# Fitting a minibinder to a Microlunatus enzyme

Let's start with the surface our binder covers: a short helical stretch of the target, with exposed hydrophobic side chains flanked by arginines, and a neighboring strand that offers a histidine. The target is a putative metal-dependent enzyme of the double-stranded beta helix superfamily, from Microlunatus.

Here is the target: MSDFDSPNPHLIQHARIIAATPRLWHSAVTFDPDRRFRTHLHSAPDYEAWLQTWLPGQSTDWHDHGAGSGVILVLQGTLLEHLAWGDPTRPAQIDPEPIEHTAGRPAEFGPFHIHRLVNSSPDPAISLHLYPPTLVEARRYARYGDLLDSVDVRLVGAPQ

And here is the 69-residue starting binder: MKTRNELFSEFVELAAYLVEKFGVDEDDFFQMDIEDNLRRDDLSSEQLEALQELLDIYNAIEEEDEEQQ

Predicted complex (target, then binder):
């Protein structure tokens, strides 16, 4: 993962504090048998915090966060992150090497980060997601072989 | 009366402040809960007062959650 300037240099620290403090998130844990579930935890002037839960096999679509950044911190279980590279004006190339996220290890992503998260394990997973409160033009993608084409653009302030 | 969202913000801000500004070791802080940190013998009275405030906020969040039931 390449270095980049974070728009909120405390975002990882906030994620670690929240993760270390179960009273802040335990009551929000809900699993949905049909889809990955998202729960809003908190809005602050400098970040938004979301909890996501993943039964085995549950995943996101391929998407980005536009010019936005974020932090992913798995609280329980594991997630795989599949990446793609390119720019929004042409098909992105899927990276064959996914990133494994295990509990307790926060990771940041920067602008124009195209990814798909999935729980490929047999156990439930819980993850914490923090974002700057900036509205961004986020894209969703459809896969054709090893390539992704943008199929939708939305103005959003939170994960898809 | 403070909302849960306000208490959440205050908790995170004060915890971050303790880690960064008063020299509370981040590894020690996150390996121990708040009450264990209050029993440390290497903290100043200012640090202990801030930790007590953090515990008060923590407990206020629980009171809010119990009132929501």

The binder's first helix lies across target H14, I17, I18, T21, L24 and H42. A binder loop reaches target R16 and A20, and the third helix meets target R23.

Nothing here is measured; every structure and binding effect is a computational prediction. We compare each variant with the template, meaning the best design so far.

## F8→T and E62→D

If you make F8→T and E62→D in this binder, predicted binding stays put. In the first helix, threonine keeps target L24 and H42 but misses I18. In the third, the shorter aspartate still touches target R23, without the salt bridge. The pair seems tolerated, but we keep the starting template.

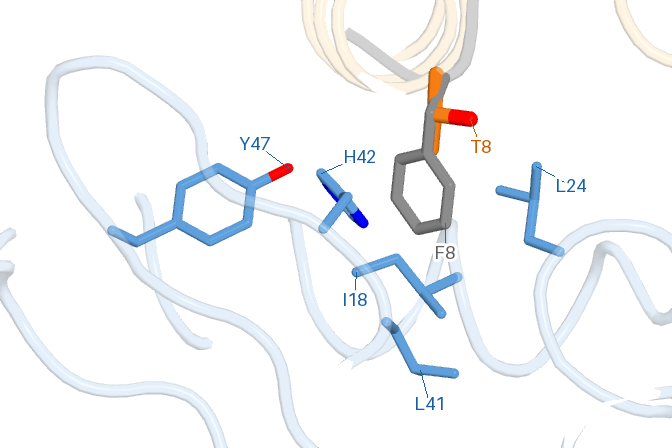
F8→T beside target I18, L24 and H42, with the old side chain gray, the new one orange and target residues blue. Each close-up shows one of several predicted models, with close polar atoms joined by dashes; a bond that most other predictions lack is treated as absent in the text.

## V12→Q and E20→K

When V12→Q and E20→K are introduced, predicted binding declines sharply. Valine packs against target H14; glutamine hydrogen-bonds to H14 and Y47 and touches I17. Binder position 20 goes from marginal contact to nothing steady. Meanwhile, binder R4, Y58 and I61 lose contacts with target R23, so the new bonds may come at the expense of the overall fit.

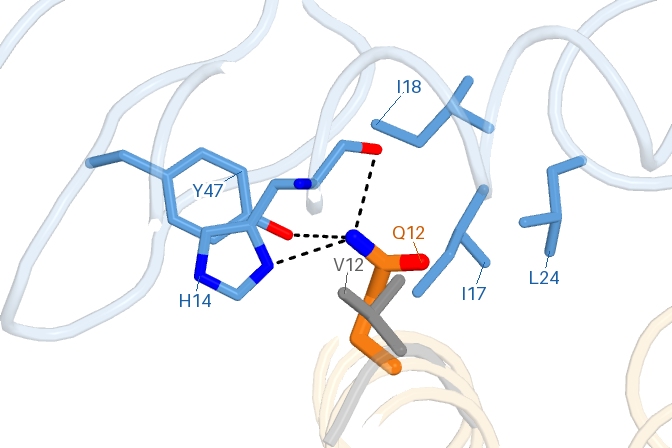
V12→Q with target H14, I17 and Y47.

## F30→Y and D65→N

F30→Y with D65→N produces roughly equivalent predicted binding. The loop tyrosine covers target R16, I17 and A20 just as phenylalanine does. Asparagine 65 turns a glancing contact with target R23 into a backbone hydrogen bond, with no clear net gain.

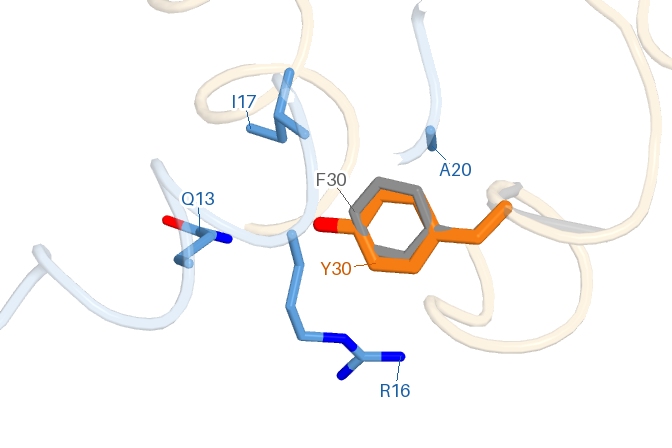
F30→Y with target R16, I17 and A20.

## E20→Y

Make E20→Y, and modelled binding stays about level. The glutamate only grazes target H10 and Q13, and the tyrosine finds no lasting partner. Binder Y58 loses a hydrogen bond to target R23, apparently at little cost.

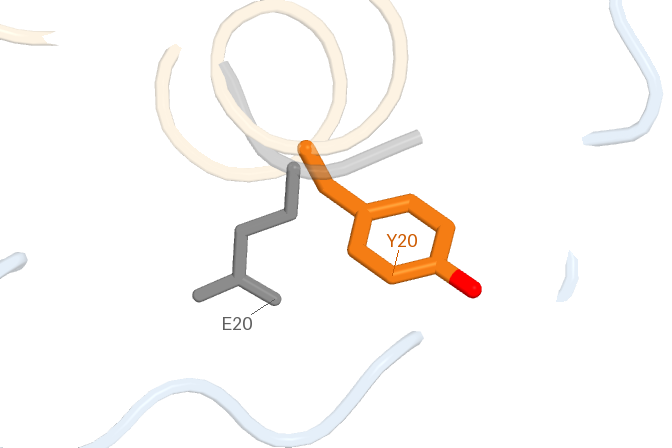
E20→Y, with the old binder overlaid on the new pose and no target residue near enough to draw.

## S9→L

When S9→L goes into the template, predicted binding declines. Serine, in the first helix, hydrogen-bonds to target H42. Leucine rests against H42, A44 and P45 but cannot make that bond, which suggests that a small polar partner is worth more here than extra packing.

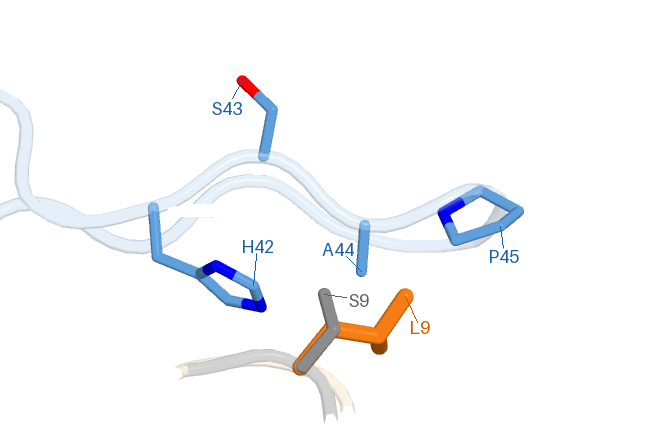
S9→L with target H42, A44 and P45.

## N5→Q and F30→E

N5→Q with F30→E produces tighter predicted binding. The longer glutamine keeps the hydrogen bond to target H42 and also packs against it. In the loop, glutamate leaves the phenylalanine's patch on target R16, I17 and A20 and touches P22. Binder F29 now settles on target A20, and binder D65 forms a salt bridge with target R23, though binder Y58 loses its hydrogen bond there.

We can't divide the credit between the changes. Both are carried forward as our new template.

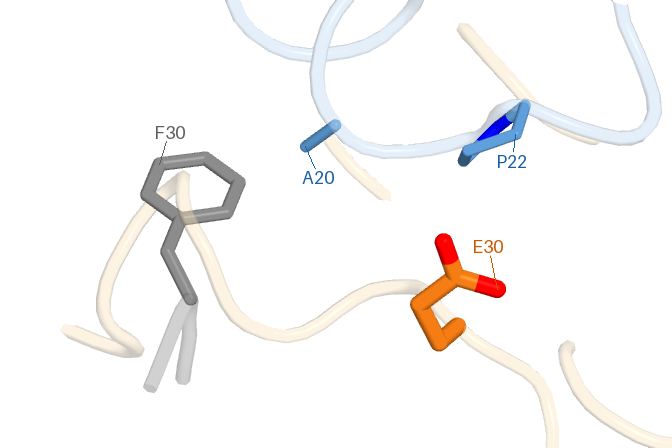
F30→E with target A20 and P22, the old binder overlaid on the new pose.

## A16→Q and E62→W

If you make A16→Q and E62→W, predicted binding goes down a long way. Where alanine just packs against target Q13, glutamine also reaches I17 and hydrogen-bonds to H10 and H14. Tryptophan touches target R23 but has no charge to offer, and the salt bridges from binder positions 62 and 65 both vanish. Losing both may matter, though either change could be responsible.

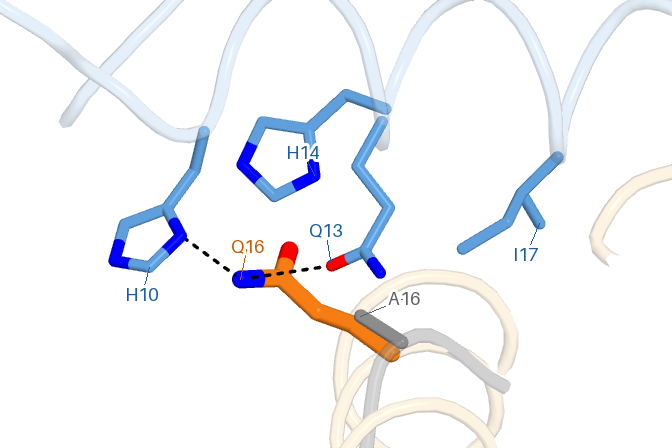
A16→Q with target H10, Q13, H14 and I17.

## V12→N and E30→F

With V12→N and E30→F, predicted binding declines steeply. Valine's contact with target H14 and glutamate's with P22 give way to a complex too uncertain to interpret. Since the starting binder accommodates F30, suspicion falls on the polar residue at 12, but that is an inference.

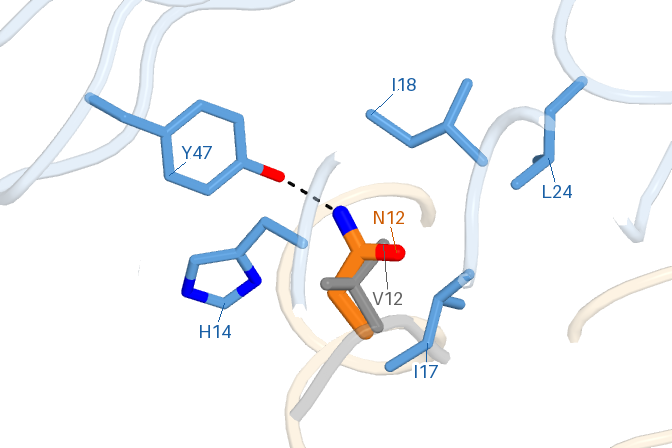
V12→N with target H14, I17 and I18.

## F8→V

F8→V produces looser predicted binding. Valine retains target L24 and H42 but falls short of I18, which binder V12 picks up. The ring probably fills this hydrophobic space better. Still, threonine also misses I18 and is tolerated, in the earlier template and alongside another change, so that contact alone cannot explain the result.

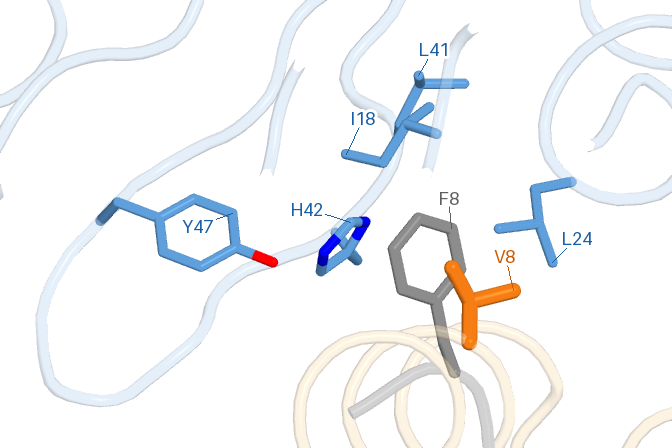
F8→V with target I18, L24 and H42.

## A15→V

If you make A15→V, modelled binding goes down. Both side chains pack from the first helix onto target I17, but with valine, binder F29 loses target A20. Perhaps the branched side chain crowds a close fit and disturbs the loop.

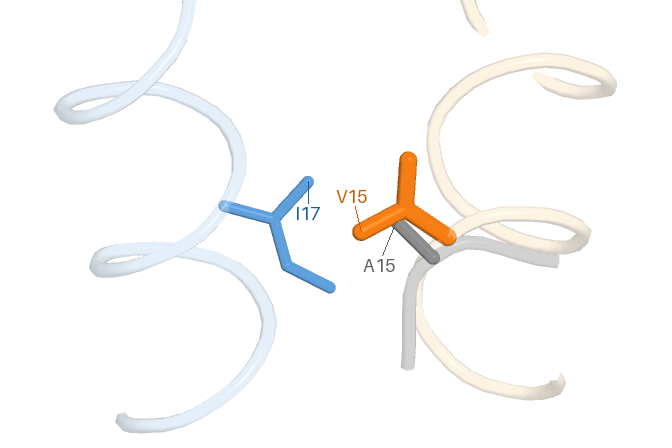
A15→V with target I17.

## Q5→T and F11→S

When Q5→T and F11→S are introduced, predicted binding declines sharply. Threonine touches target H42 without the hydrogen bond. Serine hardly reaches target L24, where phenylalanine covers both T21 and L24. Binder R4, I61 and D65 also let go of target R23. Stripping a ring from the middle of the interface is a plausible cause, though we haven't isolated it.

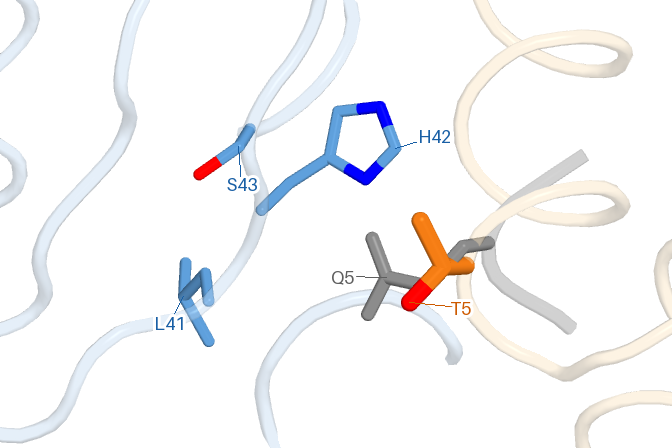
Q5→T with target L41, H42 and S43.

## Q5→L and F8→Y

Q5→L with F8→Y produces much looser predicted binding. Leucine keeps the packing on target H42 but cannot hydrogen-bond to it. Tyrosine holds target L24 and H42 and loses I18, perhaps because its hydroxyl sits poorly among hydrophobic neighbors. Binder R4 also loses its bond to the backbone of target R23.

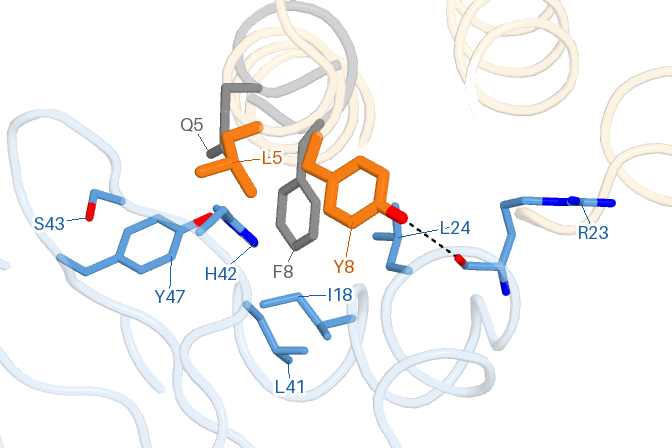
Q5→L and F8→Y with target I18, L24 and H42.

## F11→R and V12→I

Make F11→R and V12→I, and predicted binding drops a long way. The original pair covers target T21, L24 and H14; the new pair yields no reliable placement of the binder. A charge on this largely nonpolar patch could be costly, as could extra bulk at 12.

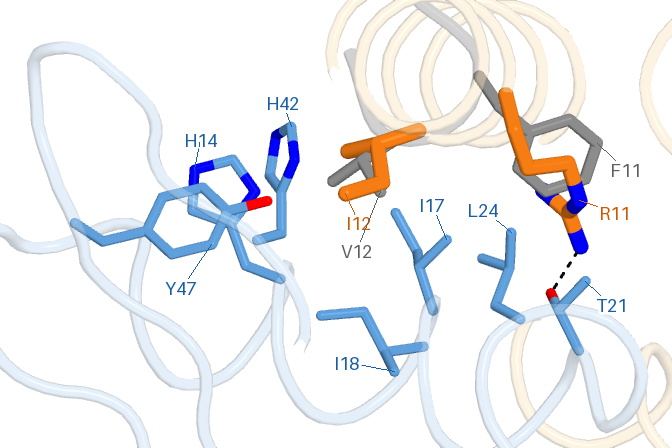
F11→R and V12→I with target H14, T21 and L24.

## Y58→Q and E62→Q

When Y58→Q and E62→Q enter the third helix, predicted binding declines. Position 58 keeps target T21 but loses R23, and position 62 trades its salt bridge with R23 for a neutral hydrogen bond. Binder I61 and D65 lose R23 too. The arginine seems to prefer a ring along its side and acids near its tip.

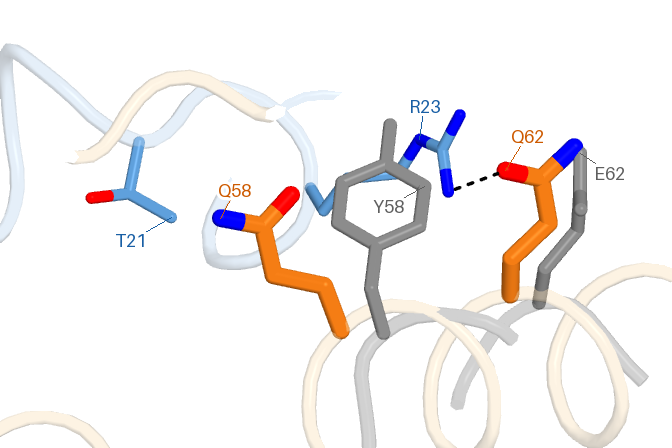
Y58→Q and E62→Q with target T21 and R23.

## E20→D

E20→D produces about equivalent predicted binding. Aspartate replaces a faint contact with a hydrogen bond to target Q13. At the edge of the interface, where water probably competes, that bond seems to buy little.

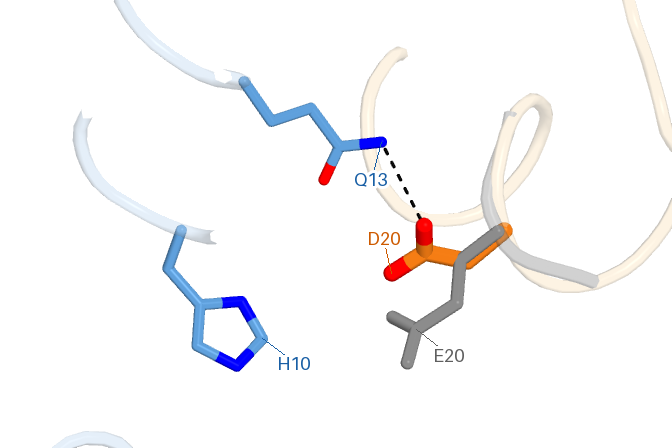
E20→D with target H10 and Q13.

## E26→T

If you make E26→T in the loop, modelled binding stays put. Threonine still packs against target R16 but gives up the salt bridge, so that charge pair appears dispensable.

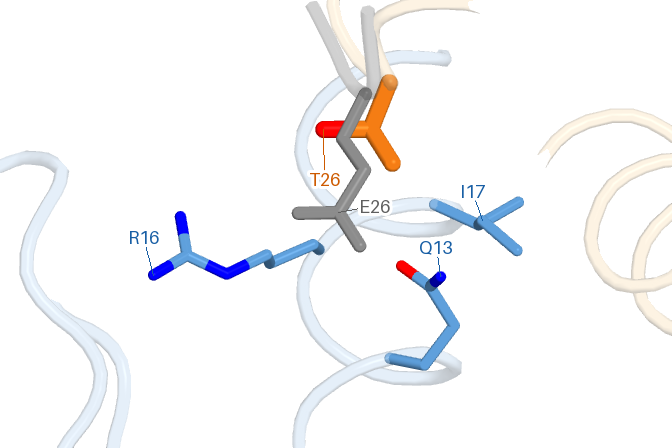
E26→T with target Q13, R16 and I17.

## F29→V and Y58→M

With F29→V and Y58→M, predicted binding declines. Valine leaves the phenylalanine's place on target A20 and only brushes T21. Methionine keeps target R23 but loses T21, and binder I61 and D65 again lose R23. Either ring, or both, may help seat the binder here.

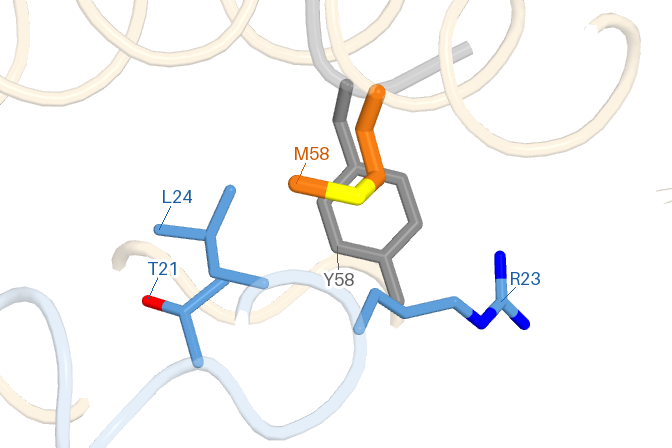
Y58→M with target T21, R23 and L24.

## A16→S

A16→S produces roughly equivalent predicted binding. Serine packs against target Q13 as alanine does and adds a backbone hydrogen bond, while binder F29 gains target I17 and T21. These extras bring no clear benefit, so the template keeps its alanine.

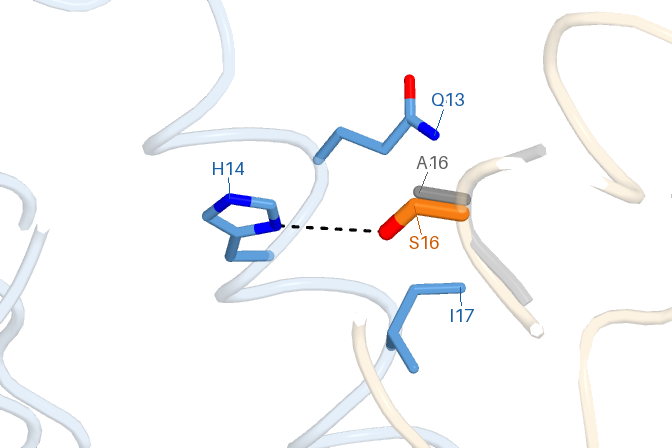
A16→S with target Q13, H14 and I17.

## E26→I

If you make E26→I, predicted binding goes up. The glutamate's packing and salt bridge with target R16 disappear, and isoleucine makes no stable target contact. Binder F29 extends onto target T21, so the loop may be sitting differently. But F29 gains that contact with A16→S too, and threonine removes the charge without benefit, so the contacts don't really explain the gain. We carry this change forward.

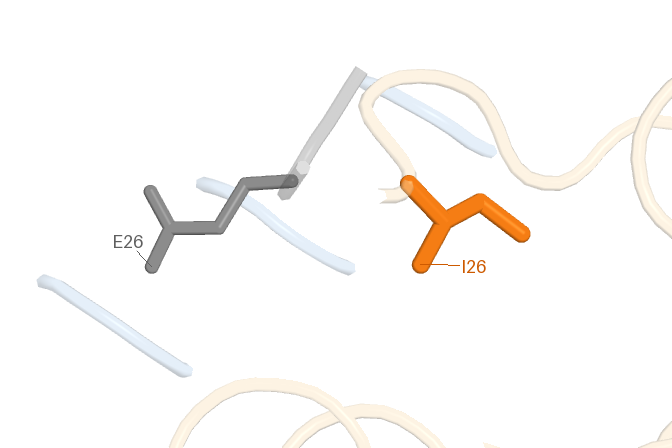
E26→I, with the old binder overlaid on the new pose and no target residue near enough to draw.

## What this target wants

Our best design carries N5→Q, E26→I and F30→E. It has a confidently modelled interface and is predicted to bind far better than the starting binder.

Here is its sequence: MKTRQELFSEFVELAAYLVEKFGVDIDDFEQMDIEDNLRRDDLSSEQLEALQELLDIYNAIEEEDEEQQ

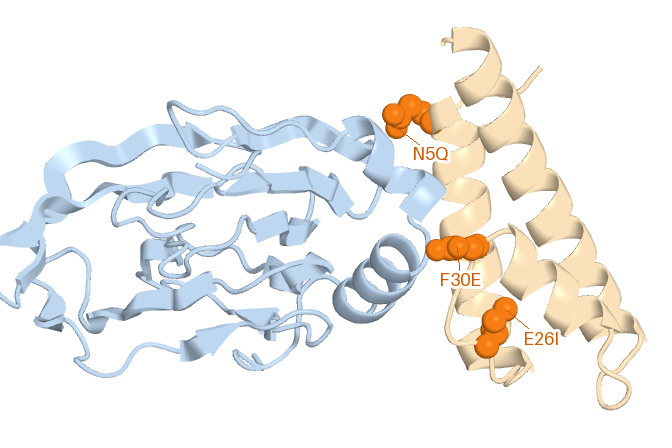
The final complex, with the target pale blue, the binder pale orange and side chains that differ from the start as orange spheres.

So what do the predictions favor? Along the binder's first helix, they favor a close nonpolar fit: F8 against target I18, L24 and H42, F11 against T21, V12 against H14, and a small A15 against I17. Beside that core, target H42 wants hydrogen-bonding partners, supplied by binder Q5 and S9.

Target R23 is the other anchor. Binder R4 bonds to its backbone, Y58 and I61 pack against it, and E62 and D65 supply negative charge. In the binder's loop, the favored arrangement puts F29 on target A20 and T21, E30 by P22, and isoleucine at 26, with no need for a salt bridge to target R16. Binder position 20 is fairly forgiving, and 16 accepts alanine or serine.

The predictions argue against extra bulk at binder position 15 and leucine at 9. More tentatively, because the evidence comes from paired changes, they argue against polar residues at 11 and 12, losing the hydrogen bond at 5, and removing the ring at 58 or the acid at 62. And a new hydrogen bond on its own is no promise of tighter predicted binding.